Student: How does a binder hold on to a site where aromatic side chains lie across exposed strands, flanked by charges and a glycine-rich loop? The target is a Mur ligase C-terminal domain-containing protein from Planctomycetota.

Its sequence is: MHTVELLHQATELARTMGYEIREEWLGGTGGGSCEFGGKRWIFLDLGHNPLERLENMTDVLCQDPAIHLIELPDPLRKLWGIGKVG

The starting minibinder, 72 residues long, is: DRKEELEEEIEIVGARINLYVNQLTRLIKKLRNDDDGDEDADEIREQISKLIIILIRAIIELIELLRELAQQ

Folding the sequences together gives this model.
């Protein structure tokens, strides 16, 4: 519940940041992000458990500078150690 | 509409192929730089081989989708 809920919140956050999200069987490659067709994509591998998928999502979102410019749900802010804006 | 479904699938597969190419490029650069003190070069080569197979299968899927789209 806790990890799955965090993954859901992170996924919704990514959508508000403008990412196209795909959950697909990627053969254990681990997913990641890319740019294609003028869109930014995040692929999550369904071969991974929810914790692994949350870690992948965290890696992509925390490297995006926009993460520091938006209001985060408290659970994600605490998870990522990001201070409140302003 | 089947044509719109195919176009969406083609876009998704294309993005996935782009992801695989990026991952492959990083692995090849890692192997060529010889700075893998904590990582065995044989392990990197194995990862490259597996990724090439996955990439070929994705390209075949893309070709099949394009052929079906052309029939619409």

Tutor: It has to cover nonpolar surface while satisfying the polar groups nearby. All structures and binding changes here are computed, not measured.

On the binder's first helix, A15 sits against target F36, W41 and F43, with binder I12, N18 and L19 around it. Binder E11 and R16 form salt bridges with target K39 and E24, respectively. At the loop, binder Q23 hydrogen-bonds to the backbone of target G31, and binder L51, on the second helix, rests on target T29.

Student: How does binding shift, if at all, with A to I at position 15 and Q to N at 23?

Tutor: It is predicted to drop sharply. No reliable bound structure emerges, so the new contacts are unknown. Isoleucine may crowd the aromatic rings that alanine fits against, though shortening residue 23 could also cost its hydrogen bond.

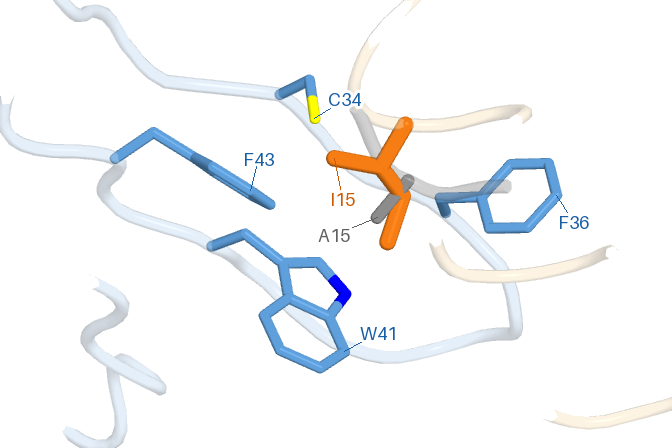
A to I at position 15 near target F36, W41 and F43, with the old side chain gray, the new one orange and target residues blue. Dashes in these pictures mark polar contacts in a single prediction; the text counts only contacts that most of the models share.

Student: Would I to Y at position 12, A to L at 15, L to W at 19 and L to T at 51 hurt the grip?

Tutor: Yes, predicted binding weakens greatly, and the binder's placement becomes uncertain. Three residues facing target W41 or F43 grow at once, which suggests overcrowding without singling out a culprit.

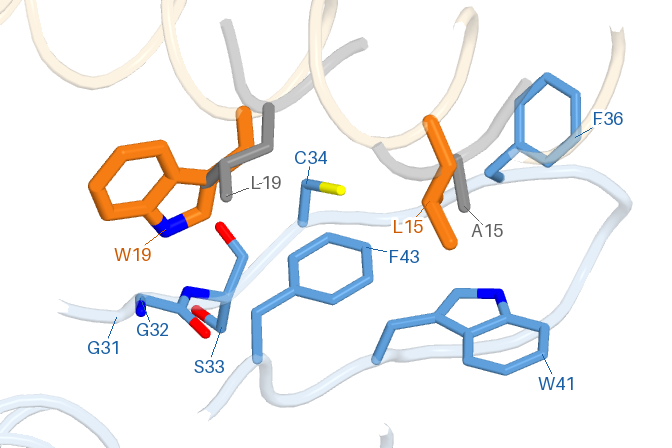
L to W at position 19 and A to L at 15, near target G32, F36, W41 and F43.

Student: What is the net effect of N to V at position 18 and N to M at 22?

Tutor: A gain in predicted binding, making this the current lead. Binder V18 keeps the contact with target F36 and adds C34, while binder M22 packs against that cysteine, which asparagine only grazed. Binder Q23 loses its bond to target G31. Better nonpolar cover for this patch probably explains the gain.

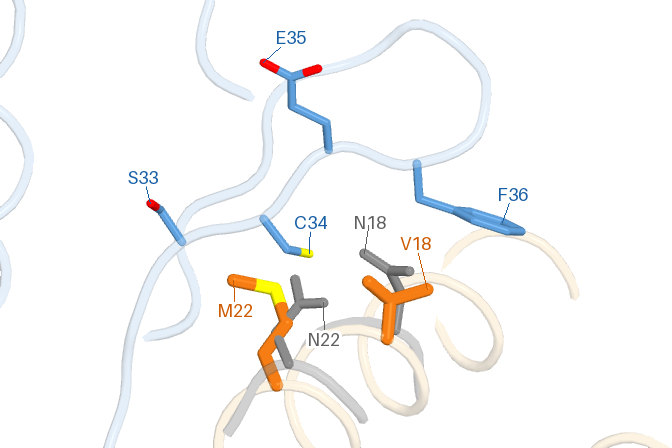
N to V at position 18 and N to M at 22, near target C34 and F36.

Student: Is binding lost with A to W at position 15 and M to T at 22?

Tutor: Yes, modelled binding declines steeply, with no dependable complex. Tryptophan probably cannot fit where alanine meets the target's aromatic rings, though the two changes aren't separated.

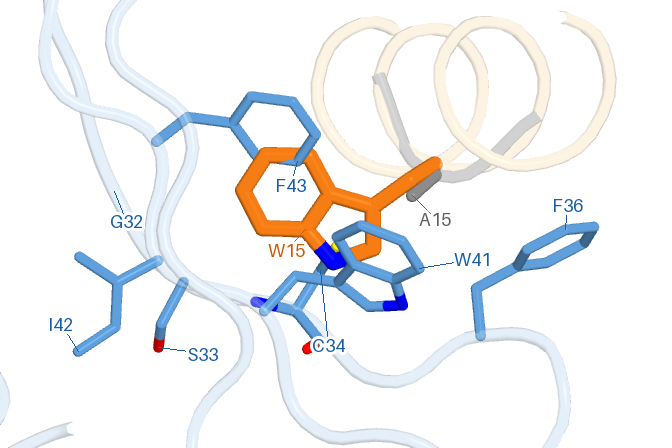
A to W at position 15, laid onto the earlier design's pose, near target F36, W41 and F43.

Student: I need a binder at least as good as the current lead. Does R to N at position 16 with Q to T at 23 clear that bar?

Tutor: No, it is predicted to fall far short. Binder N16 trades the salt bridge with target E24 for a hydrogen bond and no longer reaches L26. Binder T23 lacks glutamine's bond to the target G30 backbone, and binder E11 and L51 lose packing. Despite new contacts from binder Y20 and Q47, the shorter side chains seem to loosen the interface.

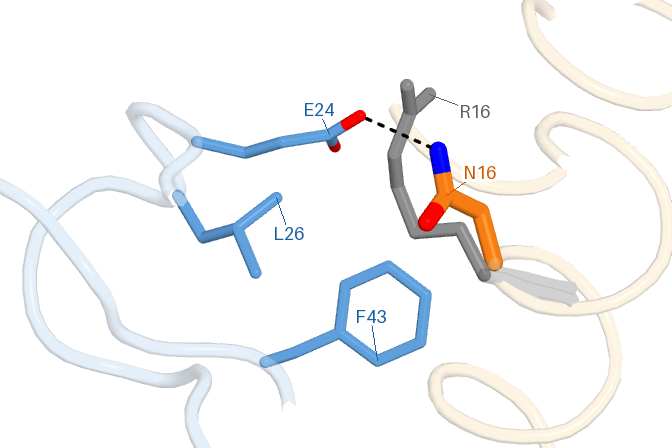
R to N at position 16, near target E24, L26 and F43.

Student: Does binding shift with I to M at position 12, R to K at 16, M to R at 22 and L to V at 51?

Tutor: Not appreciably in the prediction, so the lead stays. Binder K16 keeps the salt bridge, M12 adds target F43, and binder Y20 and K50 engage the loop. These gains may offset reduced packing on target C34 and the loss of position 51's contact with target T29.

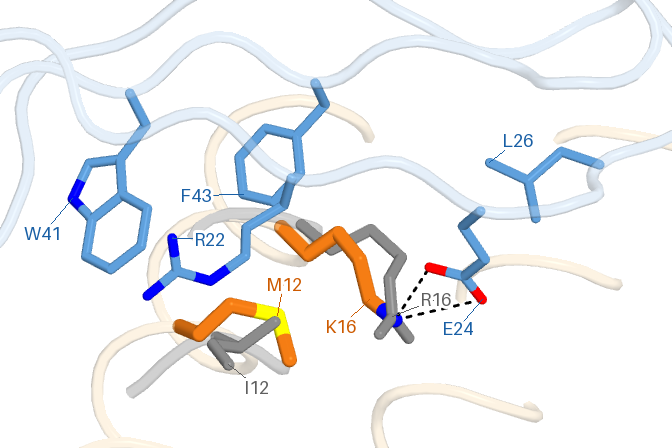
I to M at position 12 and R to K at 16, near target E24, W41 and F43.

Student: Would E to V at position 11, A to K at 15, R to F at 16 and L to F at 19 hurt the grip?

Tutor: Yes, it is expected to weaken severely, with no trustworthy placement. This step removes both salt bridges and puts a long, charged side chain against the aromatic patch. Either could be responsible.

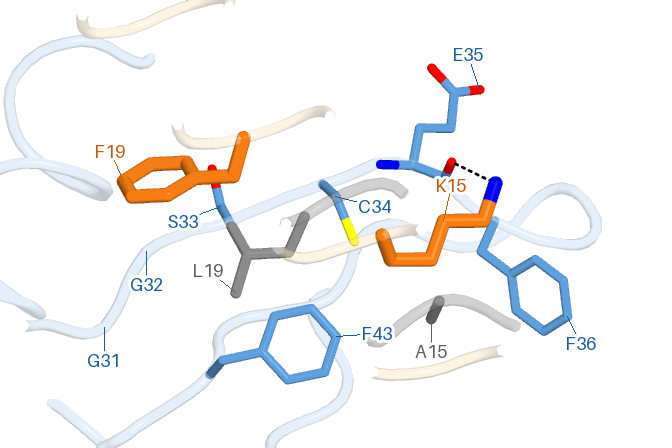
L to F at position 19 and A to K at 15, near target G32, F36 and F43.

Student: What is the net effect of Q to K at position 23 and D to R at 42?

Tutor: Essentially none is predicted, and neither change is kept. Binder K23 bonds to the backbone of target T29 and G31 instead of G30, and binder K50 gains loop contacts without evident benefit. Position 42 makes no lasting contact either way.

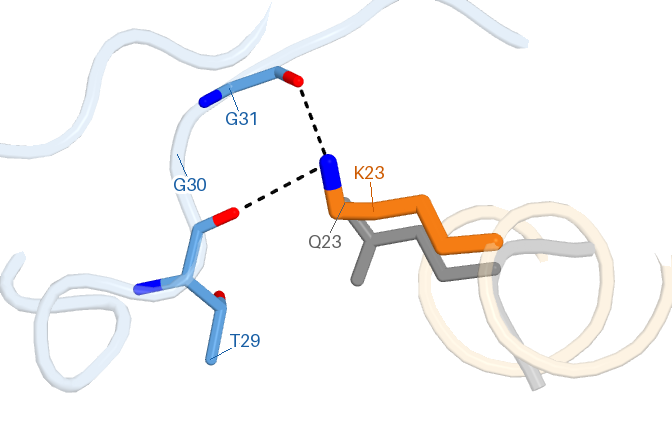
Q to K at position 23, near target T29, G30 and G31.

Student: Is binding lost with E to P at position 11, I to T at 12, L to F at 19 and L to Y at 51?

Tutor: Yes, computed binding declines. Binder F19 and Y51 gain contacts, and T12 still meets target R22 and W41. But proline gives up the salt bridge to target K39, only brushes F36 and W41, and may distort the helix, plausibly outweighing those gains.

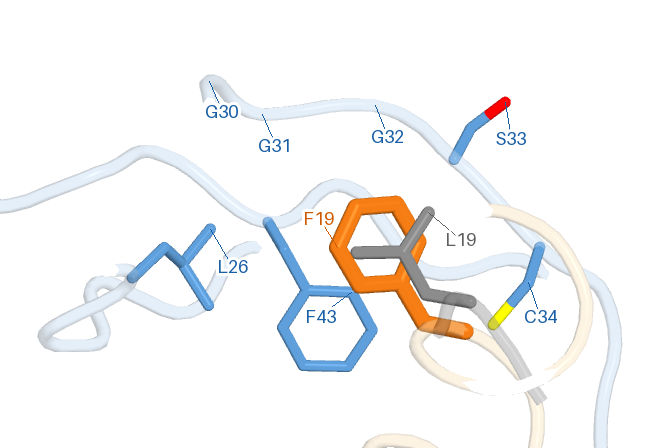
L to F at position 19, near target L26, G32, C34 and F43.

Student: Does a variant with I to V at position 12, R to A at 16, M to Q at 22 and I to V at 54 match the current lead?

Tutor: No, its predicted binding falls short. Binder A16 still touches target F43 but loses E24 and L26, and binder L51 slips off target T29. Binder Q22 swaps packing on target C34 for a backbone bond to S33. The missing salt bridge is a likely contributor.

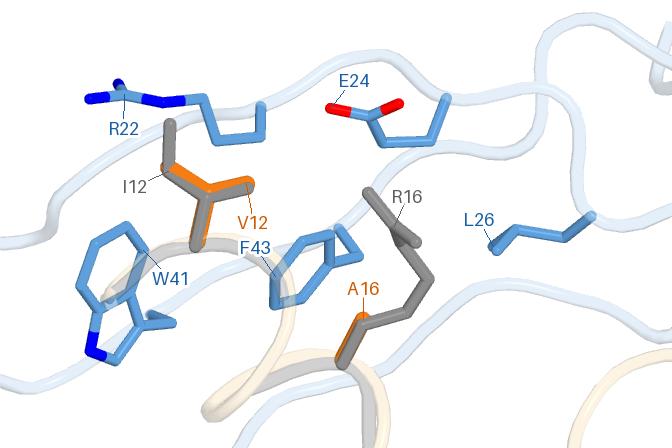
I to V at position 12 and R to A at 16, near target R22, E24, W41 and F43.

Student: How does binding shift with Q to R at position 23, Q to L at 47, I to T at 53 and I to L at 54?

Tutor: Upward in the prediction, so this becomes the current lead. Binder R23 hydrogen-bonds to the target T29 side chain and the backbone of T29 and G30. Binder L47 and K50 now pack on target T29, and binder L54 settles against target L26, while binder T53 makes no lasting contact. Hydrogen bonds and packing may together secure the loop.

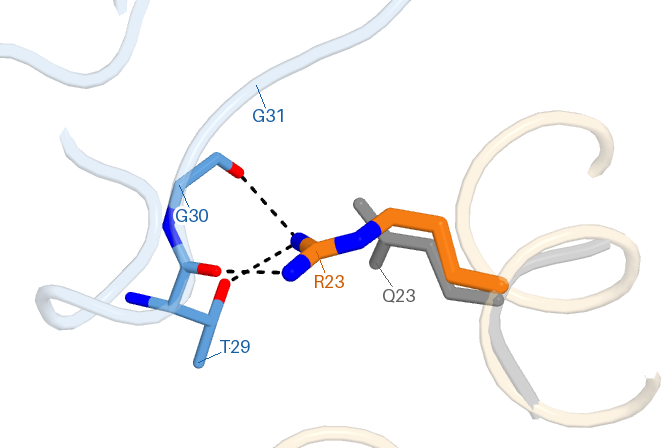
Q to R at position 23, near target T29, G30 and G31.

Student: Would E to Y at position 11 and R to W at 16 hurt the grip?

Tutor: Yes, modelled binding is far weaker, and the bound arrangement is unresolved. Bulky neutral rings cannot form the salt bridges to target K39 and E24, which probably matters.

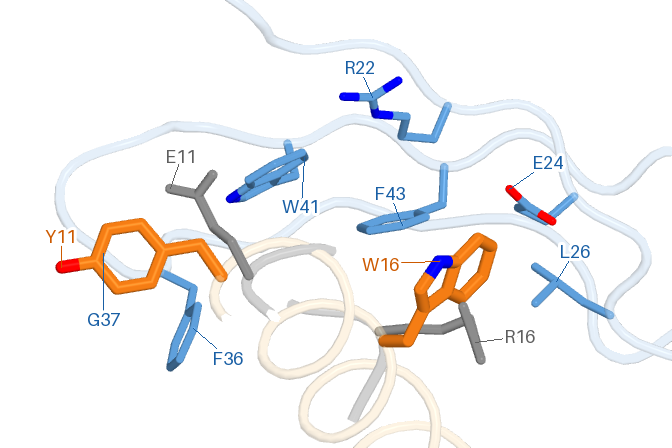
R to W at position 16 and E to Y at 11, near target E24, F36, W41 and F43.

Student: What is the net effect of A to L at position 15, R to L at 16, L to F at 19 and R to V at 23?

Tutor: A large predicted loss, with no reliable complex to inspect. Crowding at the aromatic patch, the missing bridge to target E24 and the loss of arginine's loop bonds could all contribute.

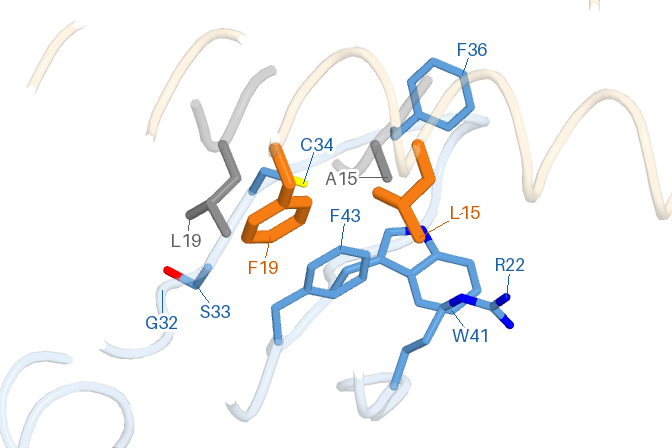
L to F at position 19 and A to L at 15, near target F36, W41 and F43.

Student: Is binding lost with M to N at position 22 and D to S at 38?

Tutor: No, it is predicted to be preserved, and the lead stands. Binder N22 only skims target C34, and position 38 has no stable contact. Methionine thus looks dispensable, hinting that binder V18 mattered more in the earlier gain.

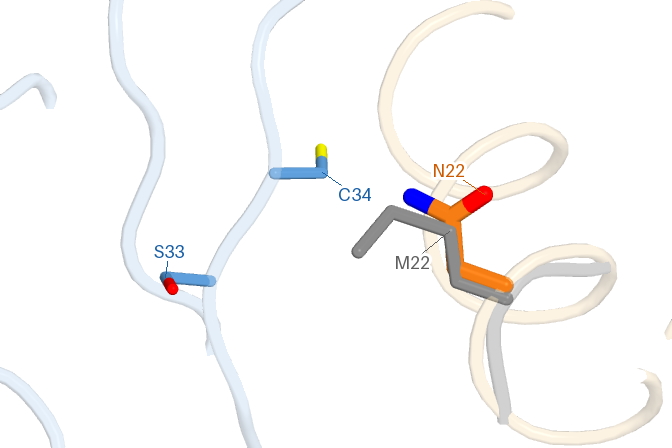
M to N at position 22, near target S33 and C34.

Student: Does E to R at position 43 with S to A at 49 measure up to the current lead?

Tutor: Yes, it roughly matches in predicted binding, but isn't carried forward. Neither second-helix position engages the target steadily, before or after.

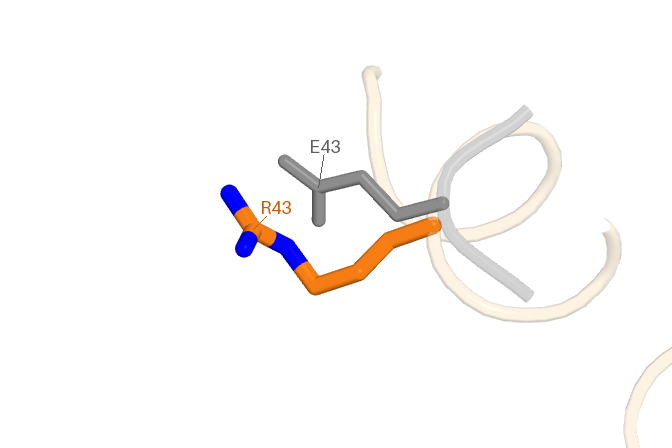
E to R at position 43, with no target residue close enough to draw.

Student: Does binding shift with N to K at position 33 and D to R at 42?

Tutor: No real shift is predicted, and neither is kept. Both positions lack persistent target contacts, so the added positive charge presumably finds no partner.

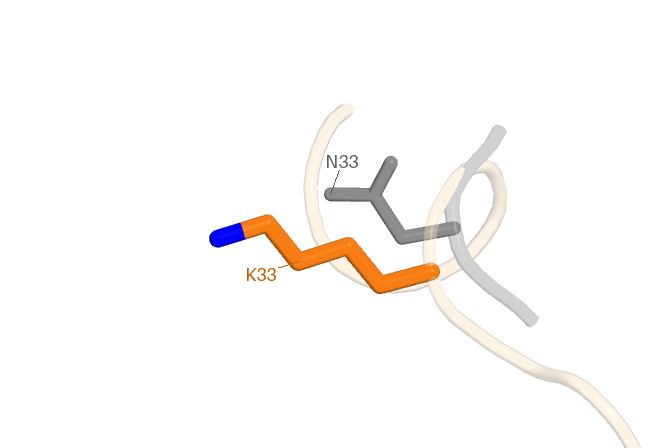
N to K at position 33, with no target residue close enough to draw.

Student: Which design comes out best, and what does this target want?

Tutor: The best carries V18, M22, R23, L47, T53 and L54. It is predicted to bind far better than the start, with a confidently modelled interface.

Its sequence is: DRKEELEEEIEIVGARIVLYVMRLTRLIKKLRNDDDGDEDADEIRELISKLITLLIRAIIELIELLRELAQQ

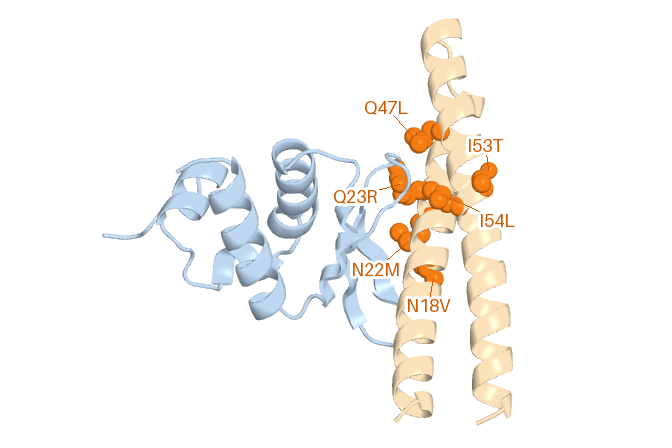
The final complex, target pale blue and binder pale orange, with side chains that differ from the start as orange spheres.

The predictions favor a small binder A15 against target F36, W41 and F43, surrounded by nonpolar binder I12, V18 and L19. They favor glutamate at 11 for target K39 and a long positive side chain at 16 for target E24. At the loop, they favor hydrogen bonds from binder R23 together with leucines at 47, 51 and 54 covering target T29 and L26. Position 22 is more tolerant.

They argue against enlarging residue 15 or giving up either salt bridge: every such variant fares worse, though always alongside other changes. Altering charges away from the interface brings no predicted benefit.